Changing a nanobody against the UPF0102 protein HQ494_13995

The target is the UPF0102 protein HQ494_13995 from Alphaproteobacteria: MAPTAKPAKQKAWRLGHVAELFATWRLRLKGYRIITRRFRSRVGEIDIIARRGDVLVFIEVKARRDAATAAHAISARQKRRITRTAQVFVQAHPSLALMDQRFDAILVSPRRWPVHLVDAWRPGL

The starting nanobody, numbered sequentially along its chain, is: QVQLVESGGGLVQPGRSLRLSCAASGYTISTYRVAWYRQAPGKQRELVASIVLFGTTKYADSVKGRFTISRDNGKNTVYLQMNSLKPEDTAVYYCNVPRFDYWGQGTQVTVSS

This is the structural model for those sequences.
Amino acid sequence: MAPTAKPAKQKAWRLGHVAELFATWRLRLKGYRIITRRFRSRVGEIDIIARRGDVLVFIEVKARRDAATAAHAISARQKRRITRTAQVFVQAHPSLALMDQRFDAILVSPRRWPVHLVDAWRPGL
Amino acid sequence: QVQLVESGGGLVQPGRSLRLSCAASGYTISTYRVAWYRQAPGKQRELVASIVLFGTTKYADSVKGRFTISRDNGKNTVYLQMNSLKPEDTAVYYCNVPRFDYWGQGTQVTVSS
Repeated sequence: MAPTAKPAKQKAWRLGHVAELFATWRLRLKGYRIITRRFRSRVGEIDIIARRGDVLVFIEVKARRDAATAAHAISARQKRRITRTAQVFVQAHPSLALMDQRFDAILVSPRRWPVHLVDAWRPGL
Repeated sequence: QVQLVESGGGLVQPGRSLRLSCAASGYTISTYRVAWYRQAPGKQRELVASIVLFGTTKYADSVKGRFTISRDNGKNTVYLQMNSLKPEDTAVYYCNVPRFDYWGQGTQVTVSS
């Protein structure tokens, strides 16, 4: 497994990791408590799971060179995958099951403060 | 915009059952918390039951074991099954979506001999 076989993938991984760190920092400044990062299940992955008060928030972090491009980055398929993964998380954490659930996005781009899009999508059928 | 329409209220004898419906239009609100509240004459509005996105329910102590909240995502509707009704359950029942602060117009339930 050569970590440098595809430089674009390696660079994208590092940008995504840095973007997650900035997203975590932004959330803490806004009073959120991080419950977990990169929660994985057989049905998908969620970048950040956090809480503030009685709201449990499932957060997708998008790292793009341009904020406008980042705003269009979450497909309907990704939203469904994230929603299913959130359900798995809640089933595994009954103490959080009565909290209100919300899906947010955090957009991270170079030379700009992270943009936190509260209630970025609503799970649908 | 969201519209909530309650139905299923009426006059019933103690010990009987009613099923209330809250039909939503405008958005798919079945994915957000939906609550039933009730208000008896001269009393404050109180929470009766709620259901959240992933189906966890909460009930007032006075109705636990007798009332059941449920959701039909295909019909965009939330239900309140009210069994073993008592005169103290007499009230106007309201459907509410706290996220948008929308309320239905209410449906009267009267439990009387």

Every structure here is computed rather than measured, as is every verdict on whether a change raises, lowers or preserves binding.

The first candidate makes two changes to the nanobody, Y32I in CDR1 and L53Y in CDR2, which together are predicted to weaken binding. Y32 hydrogen-bonds to target R122, while L53 lies against target Q101, F103 and P123. The variant cannot be placed reliably on the target, and neither change can be singled out, so the starting design remains the running best.

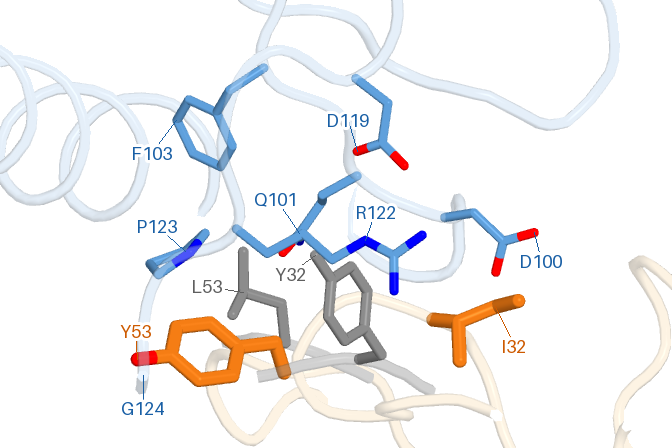
Y32I and L53Y near target Q101, F103, R122 and P123, with old side chains gray, new ones orange and target residues blue. These views use one predicted model apiece and draw its polar contacts as dashes; the text counts only contacts that most of the models share.

For Y32F with L53N, the computed outcome is a large loss. Phenylalanine drops the tyrosine's hydroxyl, and asparagine puts a polar amide beside the target's greasy F103 and P123. That mismatch is a plausible cause, though the pose is too uncertain to confirm it.

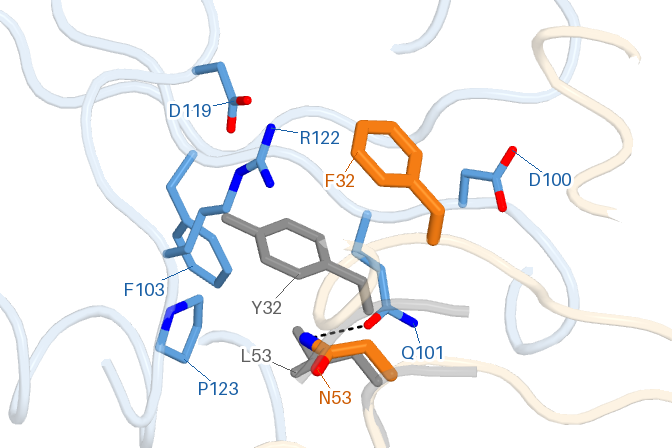
Y32F and L53N near target Q101, F103, R122 and P123.

The Y27H form, altered in CDR1, performs worse than the running best in the prediction. Y27 only grazes target R122, and the histidine variant has no dependable pose, so the contacts do not explain the drop.

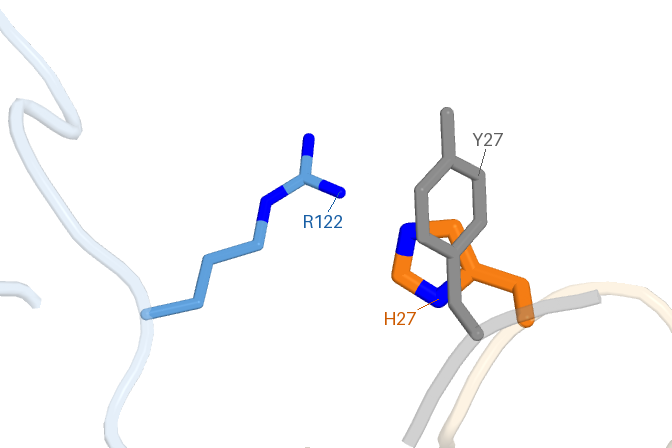
Y27H, laid onto the earlier pose, beside target R122.

R33F in CDR1 with F100N in CDR3 weakens the modelled association. R33 forms a salt bridge with target D100 and a hydrogen bond to the backbone of target L98, and a phenylalanine side chain can do neither. Asparagine, meanwhile, removes the ring resting on target R122. With no settled pose, either change could be responsible.

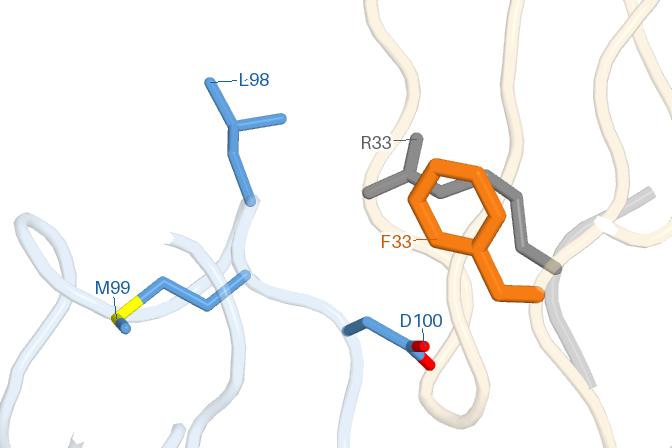
R33F beside target L98, M99 and D100.

The V52T variant, changed in CDR2, is expected to bind more avidly than the running best. Valine only skims the target from A97 to Q101, whereas threonine, similar in shape but carrying a hydroxyl, settles against L98. The nanobody's K58 also reaches that leucine, and its R33 adds a salt bridge to target D54 and a backbone hydrogen bond to target D100. In exchange, Y32 leaves target R122, L53 leaves target F103, and R99 loses its salt bridge to target D119. The gain may come from this reseating as a whole. V52T is carried forward.

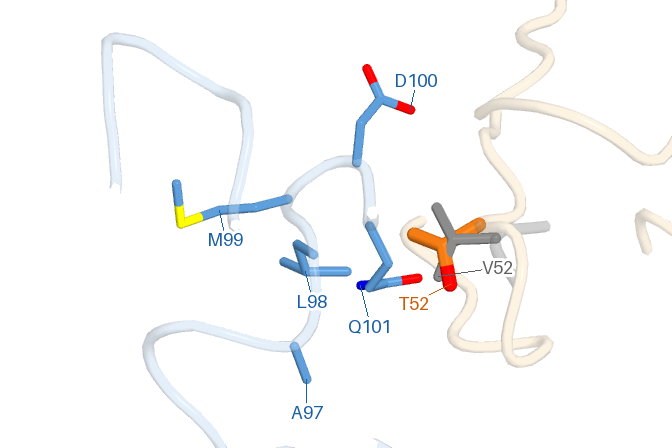
V52T against the target stretch from A97 to Q101.

Y32L with K58Y in CDR2 is predicted to bind far more weakly. In the running best, Y32 now touches target D100 and R102 and hydrogen-bonds to D119, while leucine merely brushes R122. Tyrosine at 58 keeps the lysine's contact with target L98. The nanobody's R99 regains its salt bridge, but R33 loses its backbone bond to target D100, which may contribute to the loss.

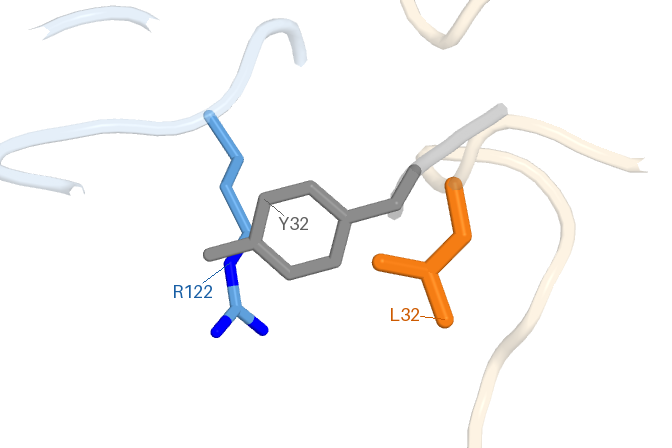
Y32L beside target R122, with the old binder laid onto the new pose.

On this prediction, L53R with F100D would make binding much weaker. F100 no longer has a steady partner, but L53 nestles among target Q101, P123 and L125, a largely nonpolar spot that probably suits a charge poorly. No trustworthy pose emerges to separate the two effects.

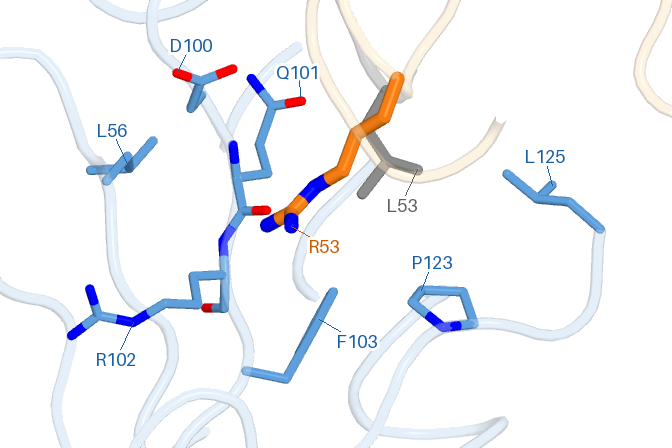
L53R, laid onto the earlier pose, near target Q101, F103, P123 and L125.

The computed outcome for T31P in CDR1 is a loss. Both residues lean on target R122, so the contacts offer no explanation. Proline lacks threonine's hydroxyl and constrains the backbone, and either difference might matter.

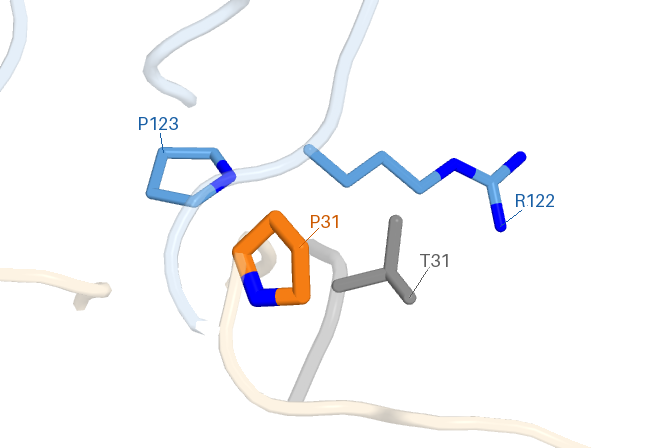
T31P beside target R122 and P123.

The L53Y form, now tested alone, is predicted to perform on a par with the running best. Tyrosine keeps the contact with target P123 while giving up Q101 and L125, and the nanobody's neighboring F54 picks up target T83. There seems to be room for a ring here. That casts suspicion on Y32I in the first candidate, although that design lacked V52T. The leucine stays.

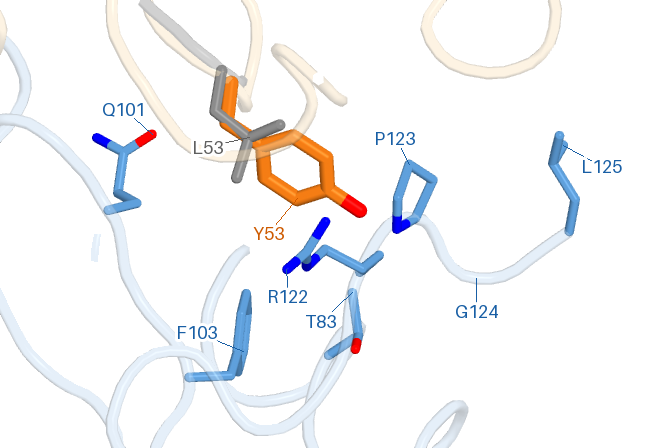
L53Y near target T83, Q101, P123 and L125.

R33L leaves the modelled association essentially unaltered. The salt bridges to target D54 and D100 disappear, along with the hydrogen bond to target L98. Leucine still presses against target D100 and keeps the backbone bond to it, while Y32 returns to target R122 and L53 to target F103. The charge looks dispensable, perhaps because exposed salt bridges compete with water. With nothing gained, R33 is retained.

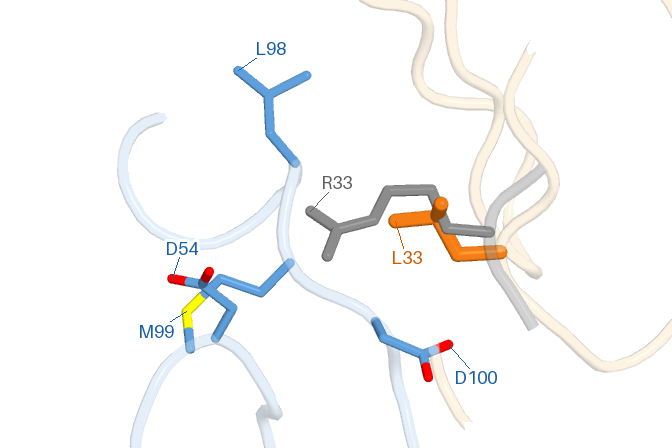
R33L near target D54, L98 and D100.

A variant carrying L53V and T56V, both in CDR2, is expected to bind far less avidly. Valine shortens the reach of position 53 toward target P123. At 56 it removes the hydroxyl from a threonine that hydrogen-bonds to the backbone of target A97. Both could hurt, but the pose is unresolved.

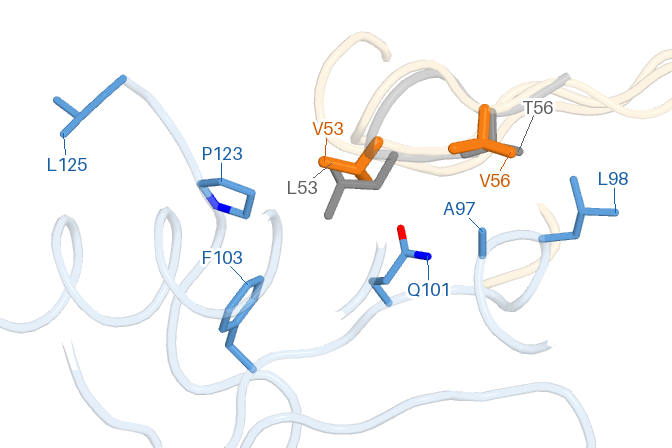
L53V and T56V near target A97, L98, Q101 and P123.

F54S with T56V also gives much weaker predicted binding. The nanobody's F54 spreads its ring across target A86, Q87 and V90 on a helix and Q101 and F103 on a strand. A small polar serine would leave that surface uncovered. Still, there is no reliable pose, and T56V appears in both of these pairs, so F54S cannot be blamed alone.

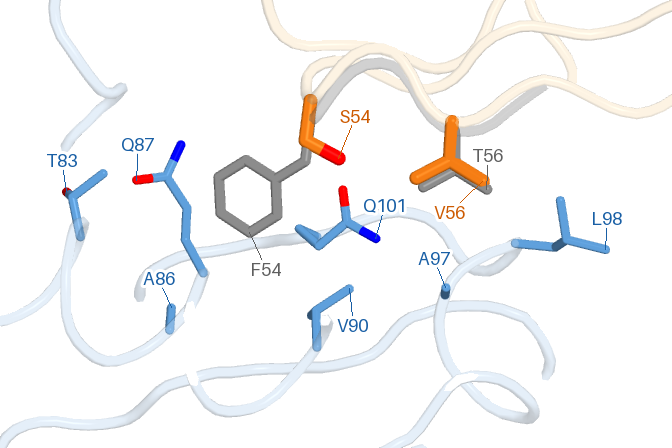
F54S and T56V, laid onto the earlier pose, near target A86, Q87, V90, A97 and L98.

On this prediction, L53A would make binding far weaker. The variant finds no convincing placement, but this time there is only one change. A methyl group presumably cannot fill the space by target Q101, P123 and L125. Since tyrosine is tolerated, the position appears to need bulk rather than leucine in particular.

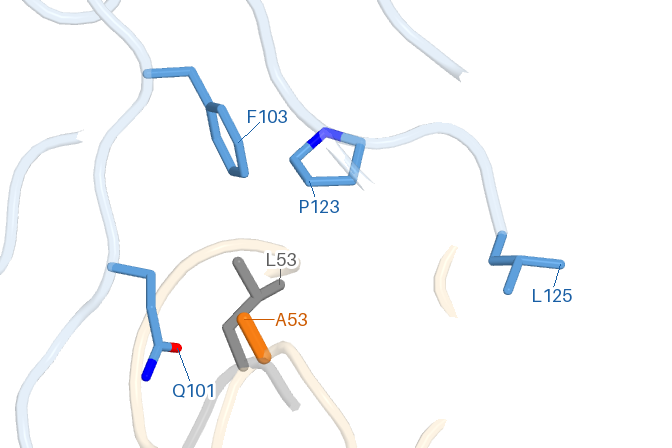
L53A near target Q101, F103, P123 and L125.

For S30W in CDR1 with K58G, the computed outcome is a gain. Serine hardly reaches target L125, whereas tryptophan lays its broad ring over G124 and L125 at the end of the target chain. Glycine at 58 gives up most of the contact with target L98. Elsewhere, Y32 regains its hydrogen bond to target R122, and R99 moves against target D100 as R33 loses its salt bridge there. The added nonpolar contact is an appealing explanation, but neither change is tested alone. Both are carried forward.

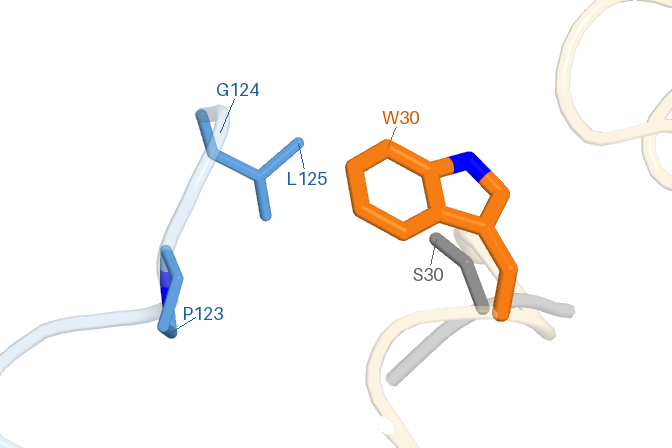
S30W beside target P123, G124 and L125.

The Y32V form performs better than the running best in the prediction. It surrenders the tyrosine's hydrogen bond and contact with target R122, and the valine only just reaches target D100. However, the nanobody's T31 now hydrogen-bonds to R122, so the smaller residue may let the loop sit more comfortably. Isoleucine, phenylalanine and leucine at 32 all came with second changes in earlier backgrounds, so their losses do not contradict this. Y32V joins the running best.

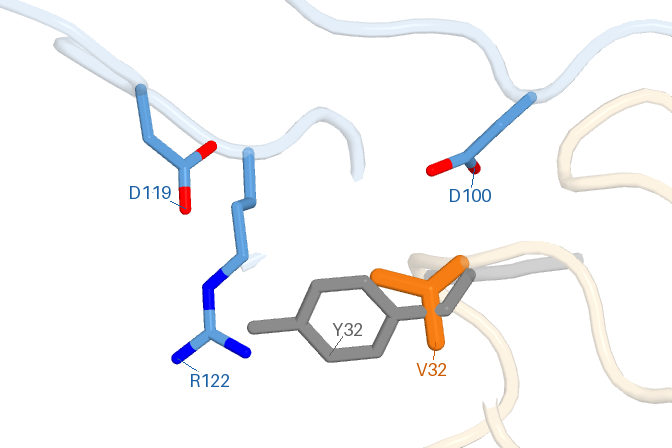
Y32V near target D100, D119 and R122.

L53M does not appreciably alter the modelled association. Leucine at this stage rests on target P123, and the flexible methionine extends to Q101 and F103 as well. The wider contact brings no clear advantage, which fits a site satisfied by several sizeable, mostly nonpolar side chains. L53 is kept.

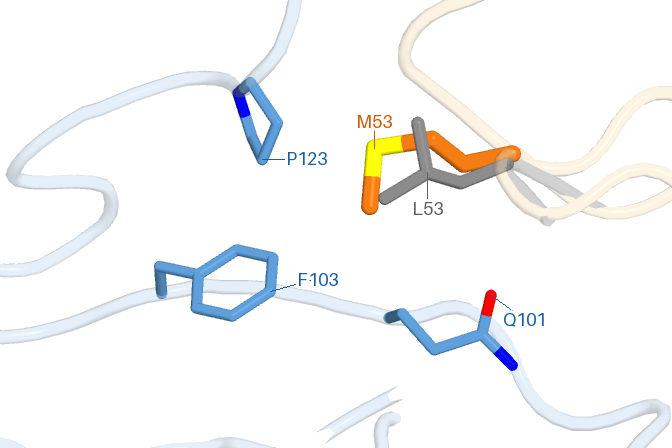
L53M near target Q101, F103 and P123.

The T31Y variant is expected to bind less avidly than the running best. Tyrosine stays against target R122 and trades L125 for P123, but it loses the threonine's hydrogen bond to R122. With proline also unfavorable, a compact polar residue seems the best fit here, and T31 stays.

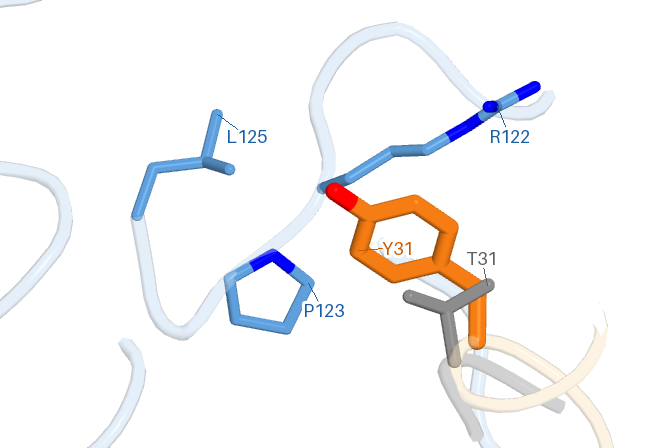
T31Y near target R122, P123 and L125.

The best design overall carries S30W, Y32V, V52T and K58G. It has a confidently modelled interface and is predicted to bind far better than the start: QVQLVESGGGLVQPGRSLRLSCAASGYTIWTVRVAWYRQAPGKQRELVASITLFGTTGYADSVKGRFTISRDNGKNTVYLQMNSLKPEDTAVYYCNVPRFDYWGQGTQVTVSS

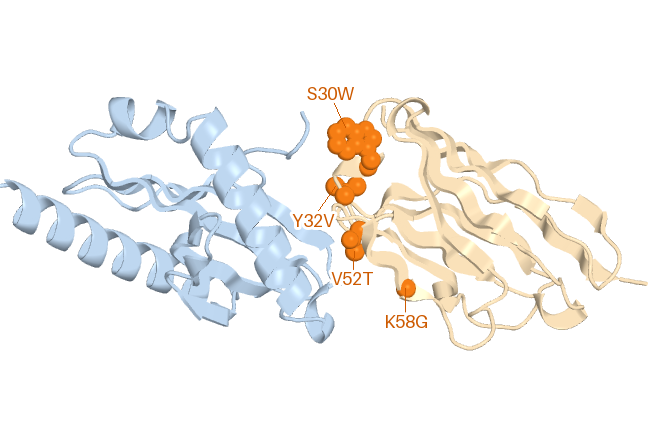
The final complex, with the target pale blue, the nanobody pale orange and side chains that differ from the start shown as orange spheres.

For this target, the predictions favor a binder that covers its nonpolar patches. In CDR2, that means a sizeable, mostly nonpolar residue at 53 against target P123, with leucine, methionine and tyrosine all serving, and threonine at 52 against target L98. F54, spanning the target's helix and strand, and T56, beside target A97 and L98, look worth keeping, though they were only changed in pairs.

In CDR1, the predictions favor tryptophan at 30 over target G124 and L125 (tested together with glycine at 58), valine at 32, and Y27 and T31, which both hydrogen-bond to target R122 in the final model. Position 33 makes a backbone bond to target D100 with either arginine or leucine. In CDR3, R99 pairs its positive charge with target D100 and D119, although it was never varied.

The predictions argue against alanine at 53, proline or tyrosine at 31, and histidine at 27. Less firmly, because the evidence comes from paired changes, they also discourage valine, asparagine or arginine at 53, serine at 54 and valine at 56.